# Fitting a nanobody to the helices of a hemerythrin-like protein

How can a binder grip a helical surface where small or greasy side chains sit among lysines and arginines? These basic residues offer both charged tips for pairing and long hydrocarbon stems for packing. Here a nanobody (VHH) faced that problem on a hemerythrin-like domain-containing protein from Nitrospira. All structures and binding effects below were computed, not measured.

Target sequence: MAGLIQELKEHHVHLLSILQLAKLNGFATLETRELLRSARTTLLDHLRKEDLELYPVLRTAAAKNPAVKGTLDTFAADMADTSNLAIAFFKKCDQGGTDHDLSKEFGLLIAKLRSRIRREEELLYPLFEQLTAKPAA

Starting nanobody: EVKLVESGGGLVQPGGSLRLSCAASGSISRFYEMGWYRQTPGKQRDLVADITGSGFTAYGDSVKGRFTISRDNTKNTVYLQMNSLKPEDTAVYYCYGLGYDGDEYWGQGTQVTVSS

The two are predicted to dock like this:
């Protein structure tokens, strides 16, 4: 049975694959619009799962452990900003923004998502796994 | 065309130090984030350290406290100071850049060998 971290990493792979394909295809096609709707669904499901299953554990641990708090604080300012940027971008895509505007905003969105994903997988997720590992018998 | 060029690699004894440099062929202000990865034969590249344009840093667990990443915007260069080197730090070190365009950029790598 797949664990939480494995599922979250699979969401990351899927999301980045969709976004990269959309970037290569450009914004003028129906296929790109369908890709971006799929990316939005994947992102929203991913964020909900983190909010329900990941962050409560990390916040409880952070209240008791300065090292955990330090790691979590690294992510605090960026989390809501990246999510809000993504939601606003997908809304603009549904409303038919110009290719020029969308391309520039899309590049920034991809950069923010790649950076967040890397830091989650390299720093945050290993911390969660440590906190939820069963003690040696 | 964007190029990242690493320098500073070489052979060093355990406990020694090296400083890697990564020079960008343009303004590093175009990068949302820059950093270093390393790879040993037969393994995937591992994050060593990264730094954002605003100065926030992150380090892989195996190098925390021993390595320091910094950037110098006036020289368009990112540095990795590596102290207390161990044989397990032996790898090819790649400079990495993440552009505001969403694209990833890699250097060609520089060899670091920690051996008696």
């Amino acid at each position: 049975m797949a664990g939480l971290i494995q599922e979250l990493k699979e969401h990351h792979v899927h999301l980045l694959s969709i976004l990269q394909l959309a970037k290569l295809n450009g914004f003028a096609t129906l296929e790109t619009r369908e890709l971006l709707r799929s990316a939005r669904t994947t992102l929203l499901d991913h964020l909900r799962k983190e909010d329900l299953e990941l962050y409560p554990v990390l916040r409880t641990a952070a209240a008791k452990n300065p090292a955990v708090k330090g790691t979590l604080d690294t992510f605090a300012a960026d989390m809501a900003d990246t999510s809000n940027l993504a939601i606003a971008f997908f809304k603009k895509c549904d409303q038919g923004g110009t290719d020029h505007d969308l391309s520039k905003e899309f590049g920034l969105l991809i950069a923010k998502l790649r950076s967040r994903i890397r830091r989650e997988e390299e720093l945050l997720y290993p911390l969660f796994e440590q906190l939820t590992a069963k003690p040696a018998a | 065309e964007v190029k990242l060029v690493e320098s500073g690699g070489g052979l060093v004894q355990p406990g020694g130090s090296l400083r890697l440099s990564c020079a960008a062929s343009g303004s590093i202000s175009r990068f949302y984030e820059m950093g270093w990865y390393r790879q040993t034969p037969g393994k995937q590249r591992d994050l060593v350290a990264d730094i954002t344009g605003s100065g926030f840093t992150a380090y892989g667990d195996s190098v925390k406290g021993r390595f320091t990443i910094s950037r110098d915007n006036t020289k368009n260069t990112v540095y990795l100071q590596m102290n207390s080197l161990k044989p397990e730090d032996t790898a090819v070190y790649y400079c990495y850049g993440l552009g505001y365009d969403g694209d990833e950029y890699w250097g060609q790598g520089t060899q670091v060998t920690v051996s008696s």

Numbering runs sequentially along each chain rather than following an antibody scheme. Each mutant was built on and compared with the template, the best design up to that point.

## 1. Y32D and D103N

The binder's Y32, in CDR1, lay against target A111, K112 and S115, while D103, in CDR3, formed a salt bridge with target K23. The bottom line on Y32D with D103N was much poorer predicted binding, and both were discarded. The mutant could not be placed reliably. Losing the ring, the charge pair or both could have been responsible.

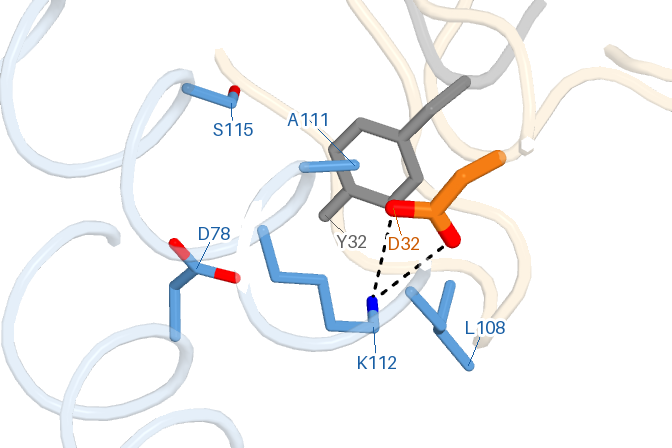
Y32D near target L108, A111, K112 and S115, with the old side chain gray, the new one orange and target residues blue. In every panel, a dashed line is a polar contact in that particular model; a bond that most other predictions lack is treated as absent in the text.

## 2. G99N

G99 in CDR3 only grazed target A111. The modelled interaction of the G99N mutant gained strength, making it the new template. Asparagine also just grazed A111, although the binder's L47 gained a backbone hydrogen bond to target E122. Replacing a flexible glycine may have steadied the loop.

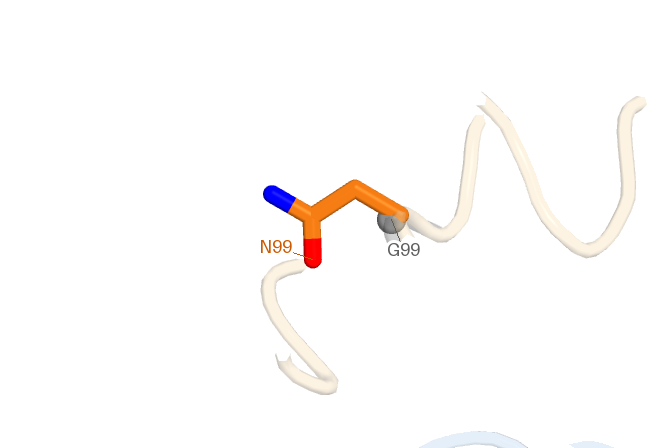
G99N, with no target residue close enough to be drawn.

## 3. T57I

T57 in CDR2 brushed target T74 and R119. When T57I was introduced, the predicted complex was tighter, and the mutation was kept. Isoleucine only brushed R119, but the binder's Y32 now reached target L108. The benefit was probably indirect, as local contacts did not explain it.

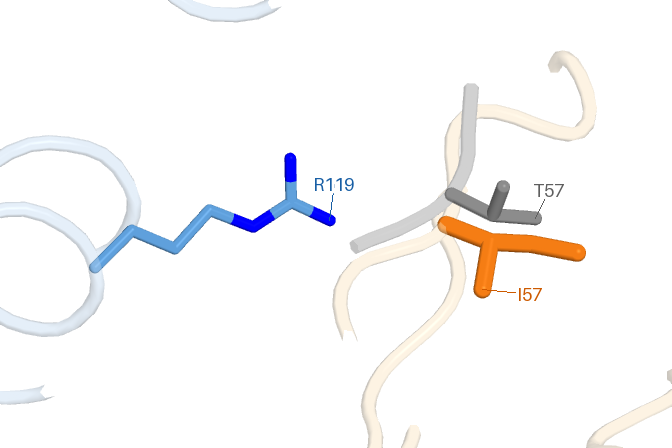
T57I beside target R119.

## 4. T52D and G53S

In CDR2, T52 made slight contact with target R119, and G53 had no consistent partner. With T52D and G53S present, the binder's modelled hold tightened, and both joined the template.

S53 found no partner, and D52 sat near target D78, a potentially repulsive pairing. The binder's F56 gained packing against D78, while Y32 lost it against target S115. The loop may have settled differently, but neither mutation could be credited alone.

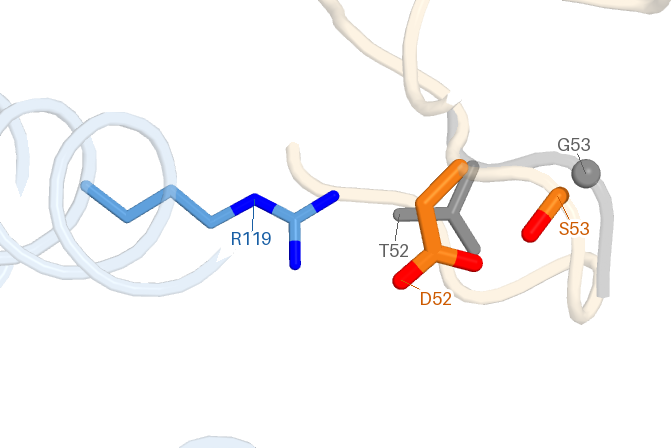
T52D and G53S near target R119.

## 5. G102E

G102 in CDR3 made a backbone hydrogen bond to target R114. Once the binder took on G102E, its predicted engagement was severely impaired, so glycine stayed. No trustworthy binding mode emerged. An acid beside an arginine looks attractive, but this close approach may have depended on glycine's small size or unusual backbone angles.

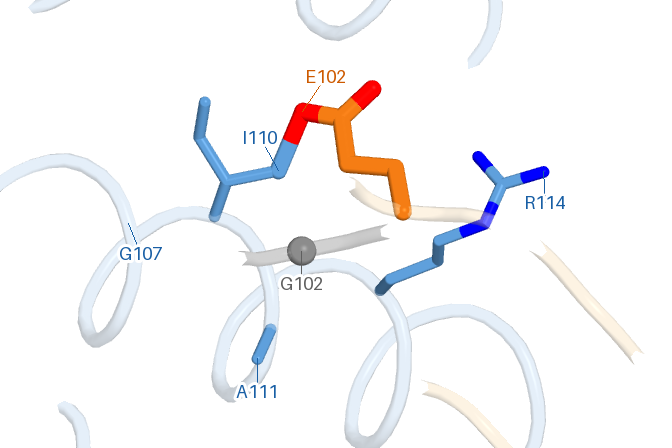
G102E among target G107, I110, A111 and R114.

## 6. Y100F

Y100 in CDR3 rested against target L108 and shared a backbone-to-backbone hydrogen bond with it. The computed affinity of the Y100F mutant came out about even, and the template stood. Phenylalanine kept both contacts, suggesting that the hydroxyl added little. Elsewhere, the binder's F56 lost its packing with target D78.

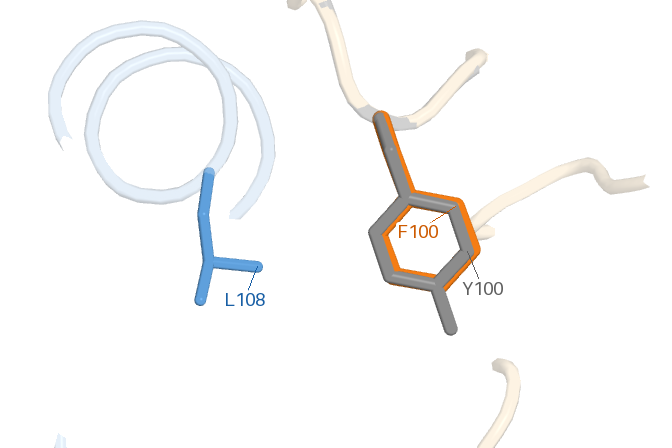
Y100F beside target L108.

## 7. Y32D

The template's Y32 covered target L108, A111 and K112. For Y32D alone, the verdict was far poorer predicted binding, and it was dropped. The model found no dependable placement. This mostly nonpolar patch probably needed broad coverage, which a short acid could not supply even with a lysine nearby.

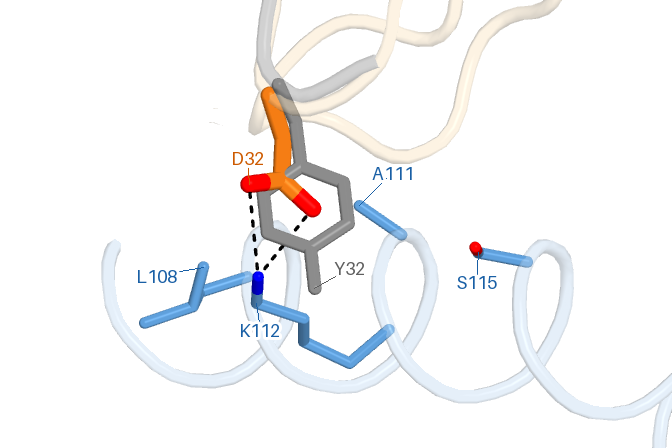
Y32D facing target L108, A111, K112 and S115.

## 8. Y32L and D50N

Y32L replaced the same ring over target L108, A111 and K112, while D50N neutralized a CDR2 acid paired with target R119. The modelled interaction lost a great deal of strength, and neither was retained. The binding mode became uncertain. Leucine may have been a poor substitute for a flat ring, though the charge change could also have contributed.

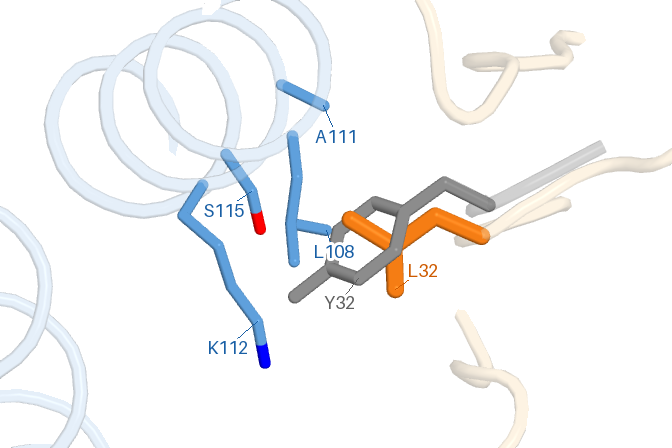
Y32L facing target L108, A111, K112 and S115.

## 9. N99L

The template's N99 skimmed target A111. With N99L, the predicted complex was essentially no different in strength, so asparagine remained. Leucine skimmed A111 too, while the binder's F56 lost packing with target T74, D78 and R119. That polar and greasy residues performed alike suggested that replacing glycine mattered more than the particular side chain.

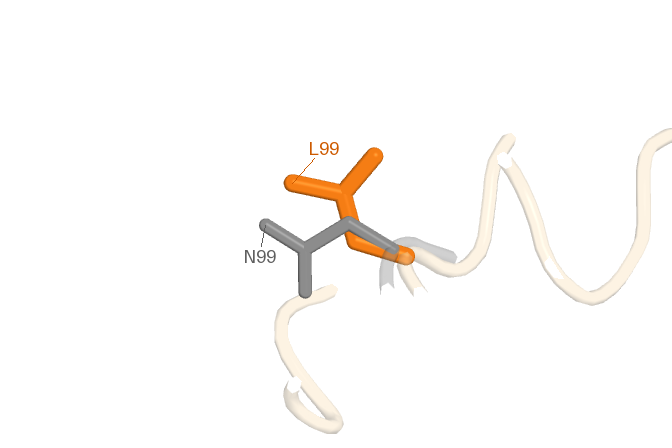
N99L, with no target residue within drawing range.

## 10. Y32T and L98V

Beside Y32 and its patch of target L108, A111 and K112, the binder's L98 in CDR3 nestled against target A111, R114 and S115. With Y32T and L98V present, the computed hold loosened sharply, and the pair was rejected. No convincing complex was obtained. Shortening both residues plausibly uncovered the area around A111, but their separate costs were unknown.

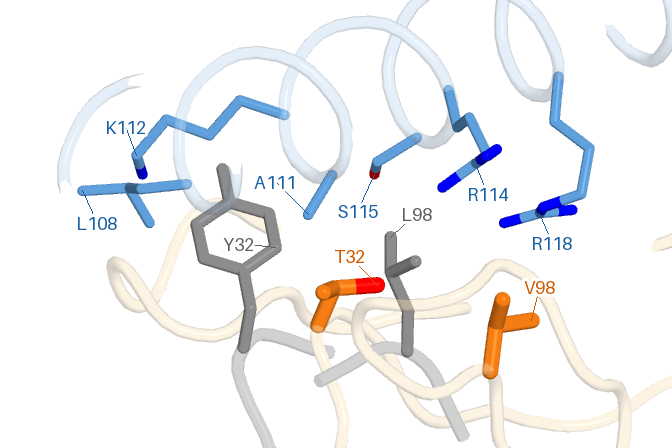
Y32T and L98V opposite target L108, A111, K112, R114, S115 and R118.

## 11. Y96Q

Y96 in CDR3 both leaned against target R118 and hydrogen-bonded to it. When the binder took on Y96Q, predicted engagement was greatly impaired, and tyrosine stayed.

Glutamine made no lasting contact. The binder's Y37 gained packing with R118, but Y32 lost it with target L108, and E104 with target R114. Tyrosine probably suited arginine because it offered a broad face and a hydroxyl together.

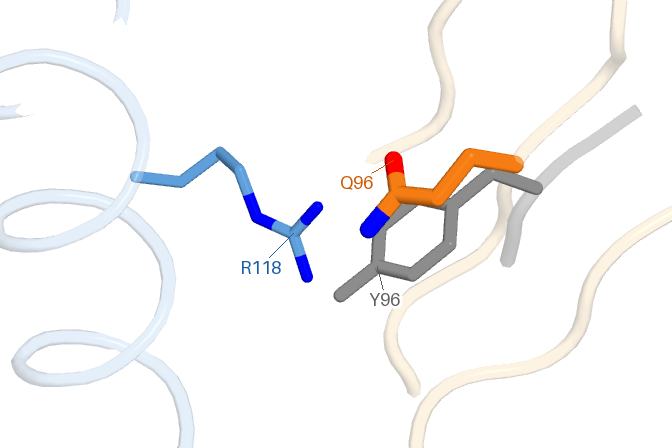
Y96Q beside target R118.

## 12. E33D and D50Y

E33 in CDR1 hydrogen-bonded to target S115 and formed salt bridges with target R118 and R119; the binder's D50 also paired with R119. The predicted affinity of the E33D and D50Y mutant came out roughly level, leaving the template unchanged.

D33 kept only the hydrogen bond, and Y50 lay against both arginines. Among other shifts, the binder's D52 gained a salt bridge to R119, and A58 reached target L123. These contacts may have offset the lost charge pairs.

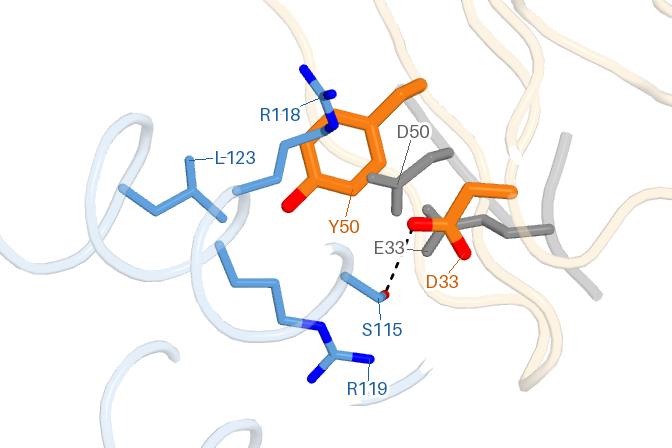
E33D and D50Y near target S115, R118, R119 and L123.

## 13. F56D

F56 in CDR2 sat against target T74, D78 and R119, with a backbone hydrogen bond to R119. The bottom line on F56D was virtually unaffected predicted binding, and it was not adopted. Aspartate kept the hydrogen bond and added a salt bridge to R119, while the binder's D52 no longer neighbored D78. Better electrostatics apparently balanced the lost packing.

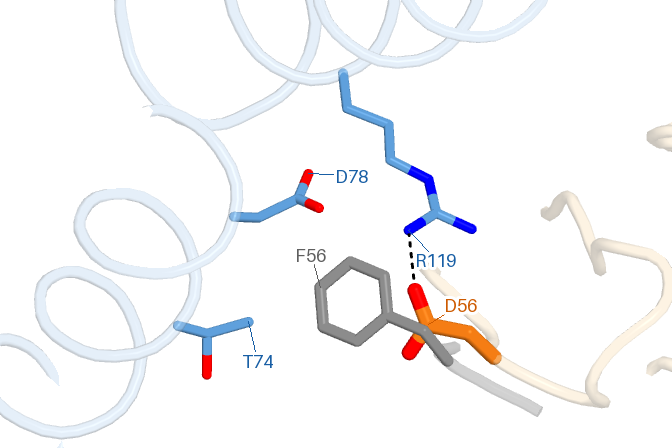
F56D near target T74, D78 and R119.

## 14. Y59W and G102T

Y59 in CDR2 lightly touched target L123, and the backbone of the binder's G102 bonded to target R114. With Y59W and G102T, the modelled interaction lost strength, so both were set aside.

W59 remained marginal. T102 pressed against target I110 and R114 but lacked the hydrogen bond, and the binder's L47 lost its bond to target E122. This fitted a preference for glycine at 102, although tryptophan could have shared the blame.

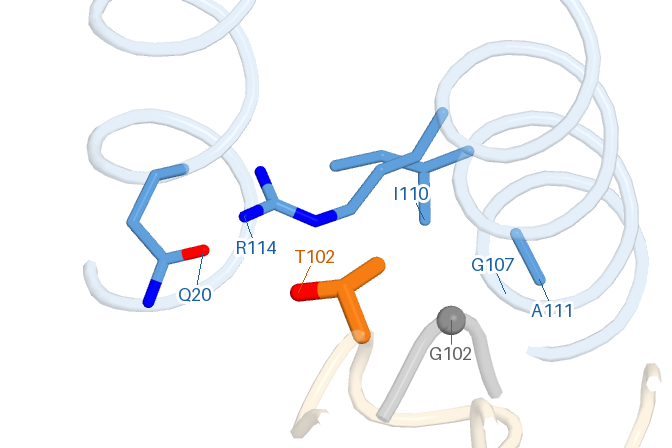
G102T near target Q20, G107, I110, A111 and R114.

## 15. E33G

E33G removed the side chain linking the binder to target S115, R118 and R119. The predicted complex was about as tight as before, and the template was retained. Glycine had no steady partner, and the binder's Y37 lost its hydrogen bond to R118. Glutamate's bonds may have done little more than repay the cost of shedding water.

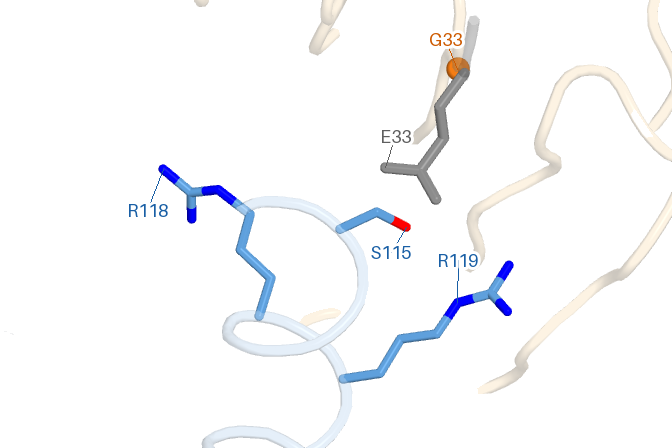
E33G opposite target S115, R118 and R119.

## 16. A58N

A58 in CDR2 was tucked against target R119. With A58N present, the binder's computed hold loosened drastically, and alanine was kept. Asparagine contacted both R119 and target L123, while the binder's L47 lost its backbone hydrogen bond to target E122. The larger, polar group may have crowded a snug spot or been buried without a bonding partner.

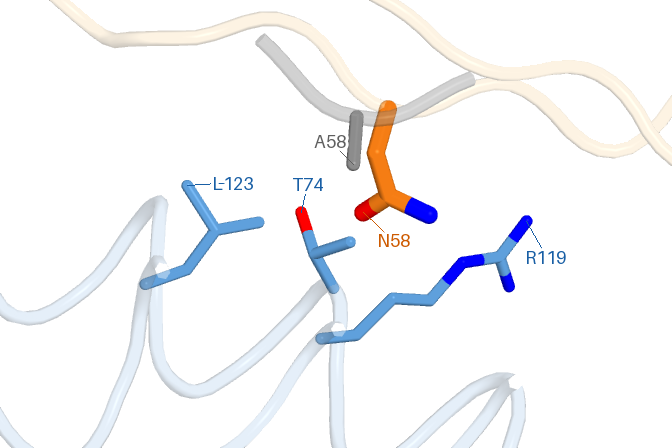
A58N among target T74, R119 and L123.

## 17. D103T

The binder's D103 formed a salt bridge with target K23. After D103T, predicted engagement was impaired, so aspartate stayed. Threonine hardly reached K23, and the binder's D52 and F56 lost their contacts with target D78. The missing charge pair was the likeliest cause, and may also have contributed in the first mutant.

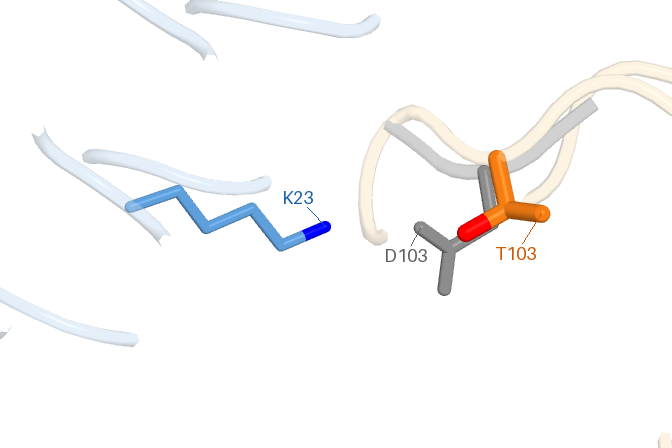
D103T beside target K23.

## 18. E33S

E33S put a small polar residue in place of the glutamate bonded to target S115, R118 and R119. Its computed affinity came out about even, and the template stood. Serine made no persistent contact, and the binder's Y37 again lost its bond to R118. As with glycine, the result suggested that glutamate contributed little overall.

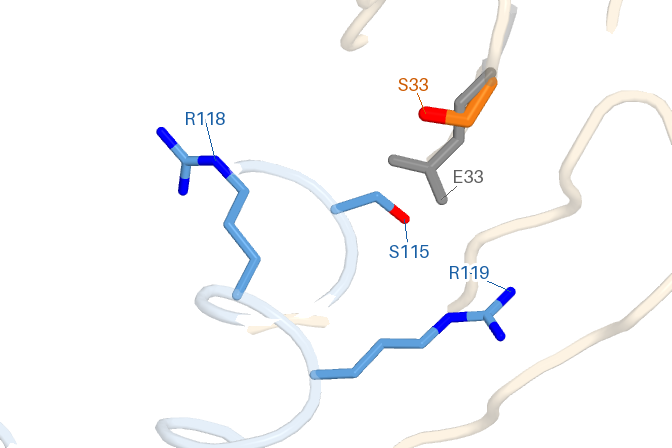
E33S opposite target S115, R118 and R119.

## The resulting design

The best design was the fourth mutant, carrying T52D, G53S, T57I and G99N. It was predicted to bind far better than the starting nanobody, with moderate confidence in the modelled interface.

Final nanobody: EVKLVESGGGLVQPGGSLRLSCAASGSISRFYEMGWYRQTPGKQRDLVADIDSSGFIAYGDSVKGRFTISRDNTKNTVYLQMNSLKPEDTAVYYCYGLNYDGDEYWGQGTQVTVSS

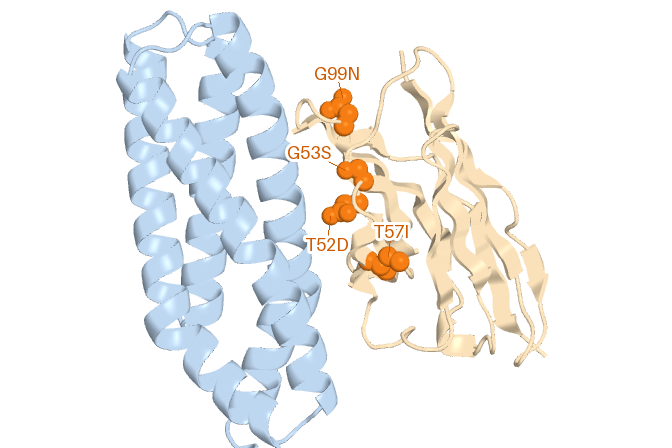
The final complex, with the target pale blue, the binder pale orange and side chains that differ from the start as orange spheres.

## What this target wants

The predictions favored aromatic coverage at two places: the binder's Y32 over target L108, A111 and K112, and Y96 against target R118. Either tyrosine or phenylalanine served at binder position 100, beside target L108. The binder's L98 covered the adjoining surface, but was never changed alone.

They also favored small residues at close approaches, namely alanine at binder position 58 against target R119 and glycine at 102 by target R114. An acid at 103 was preferred opposite target K23, whereas the salt bridges from position 33 were dispensable, and 56 accepted a ring or an acid. The predicted gains came from the margins, through asparagine or leucine at 99, isoleucine at 57, and D52 with S53.

The models argued against replacing Y32 or Y96 with smaller polar residues, enlarging A58 or G102, and adding an acid merely because a basic target residue lay nearby.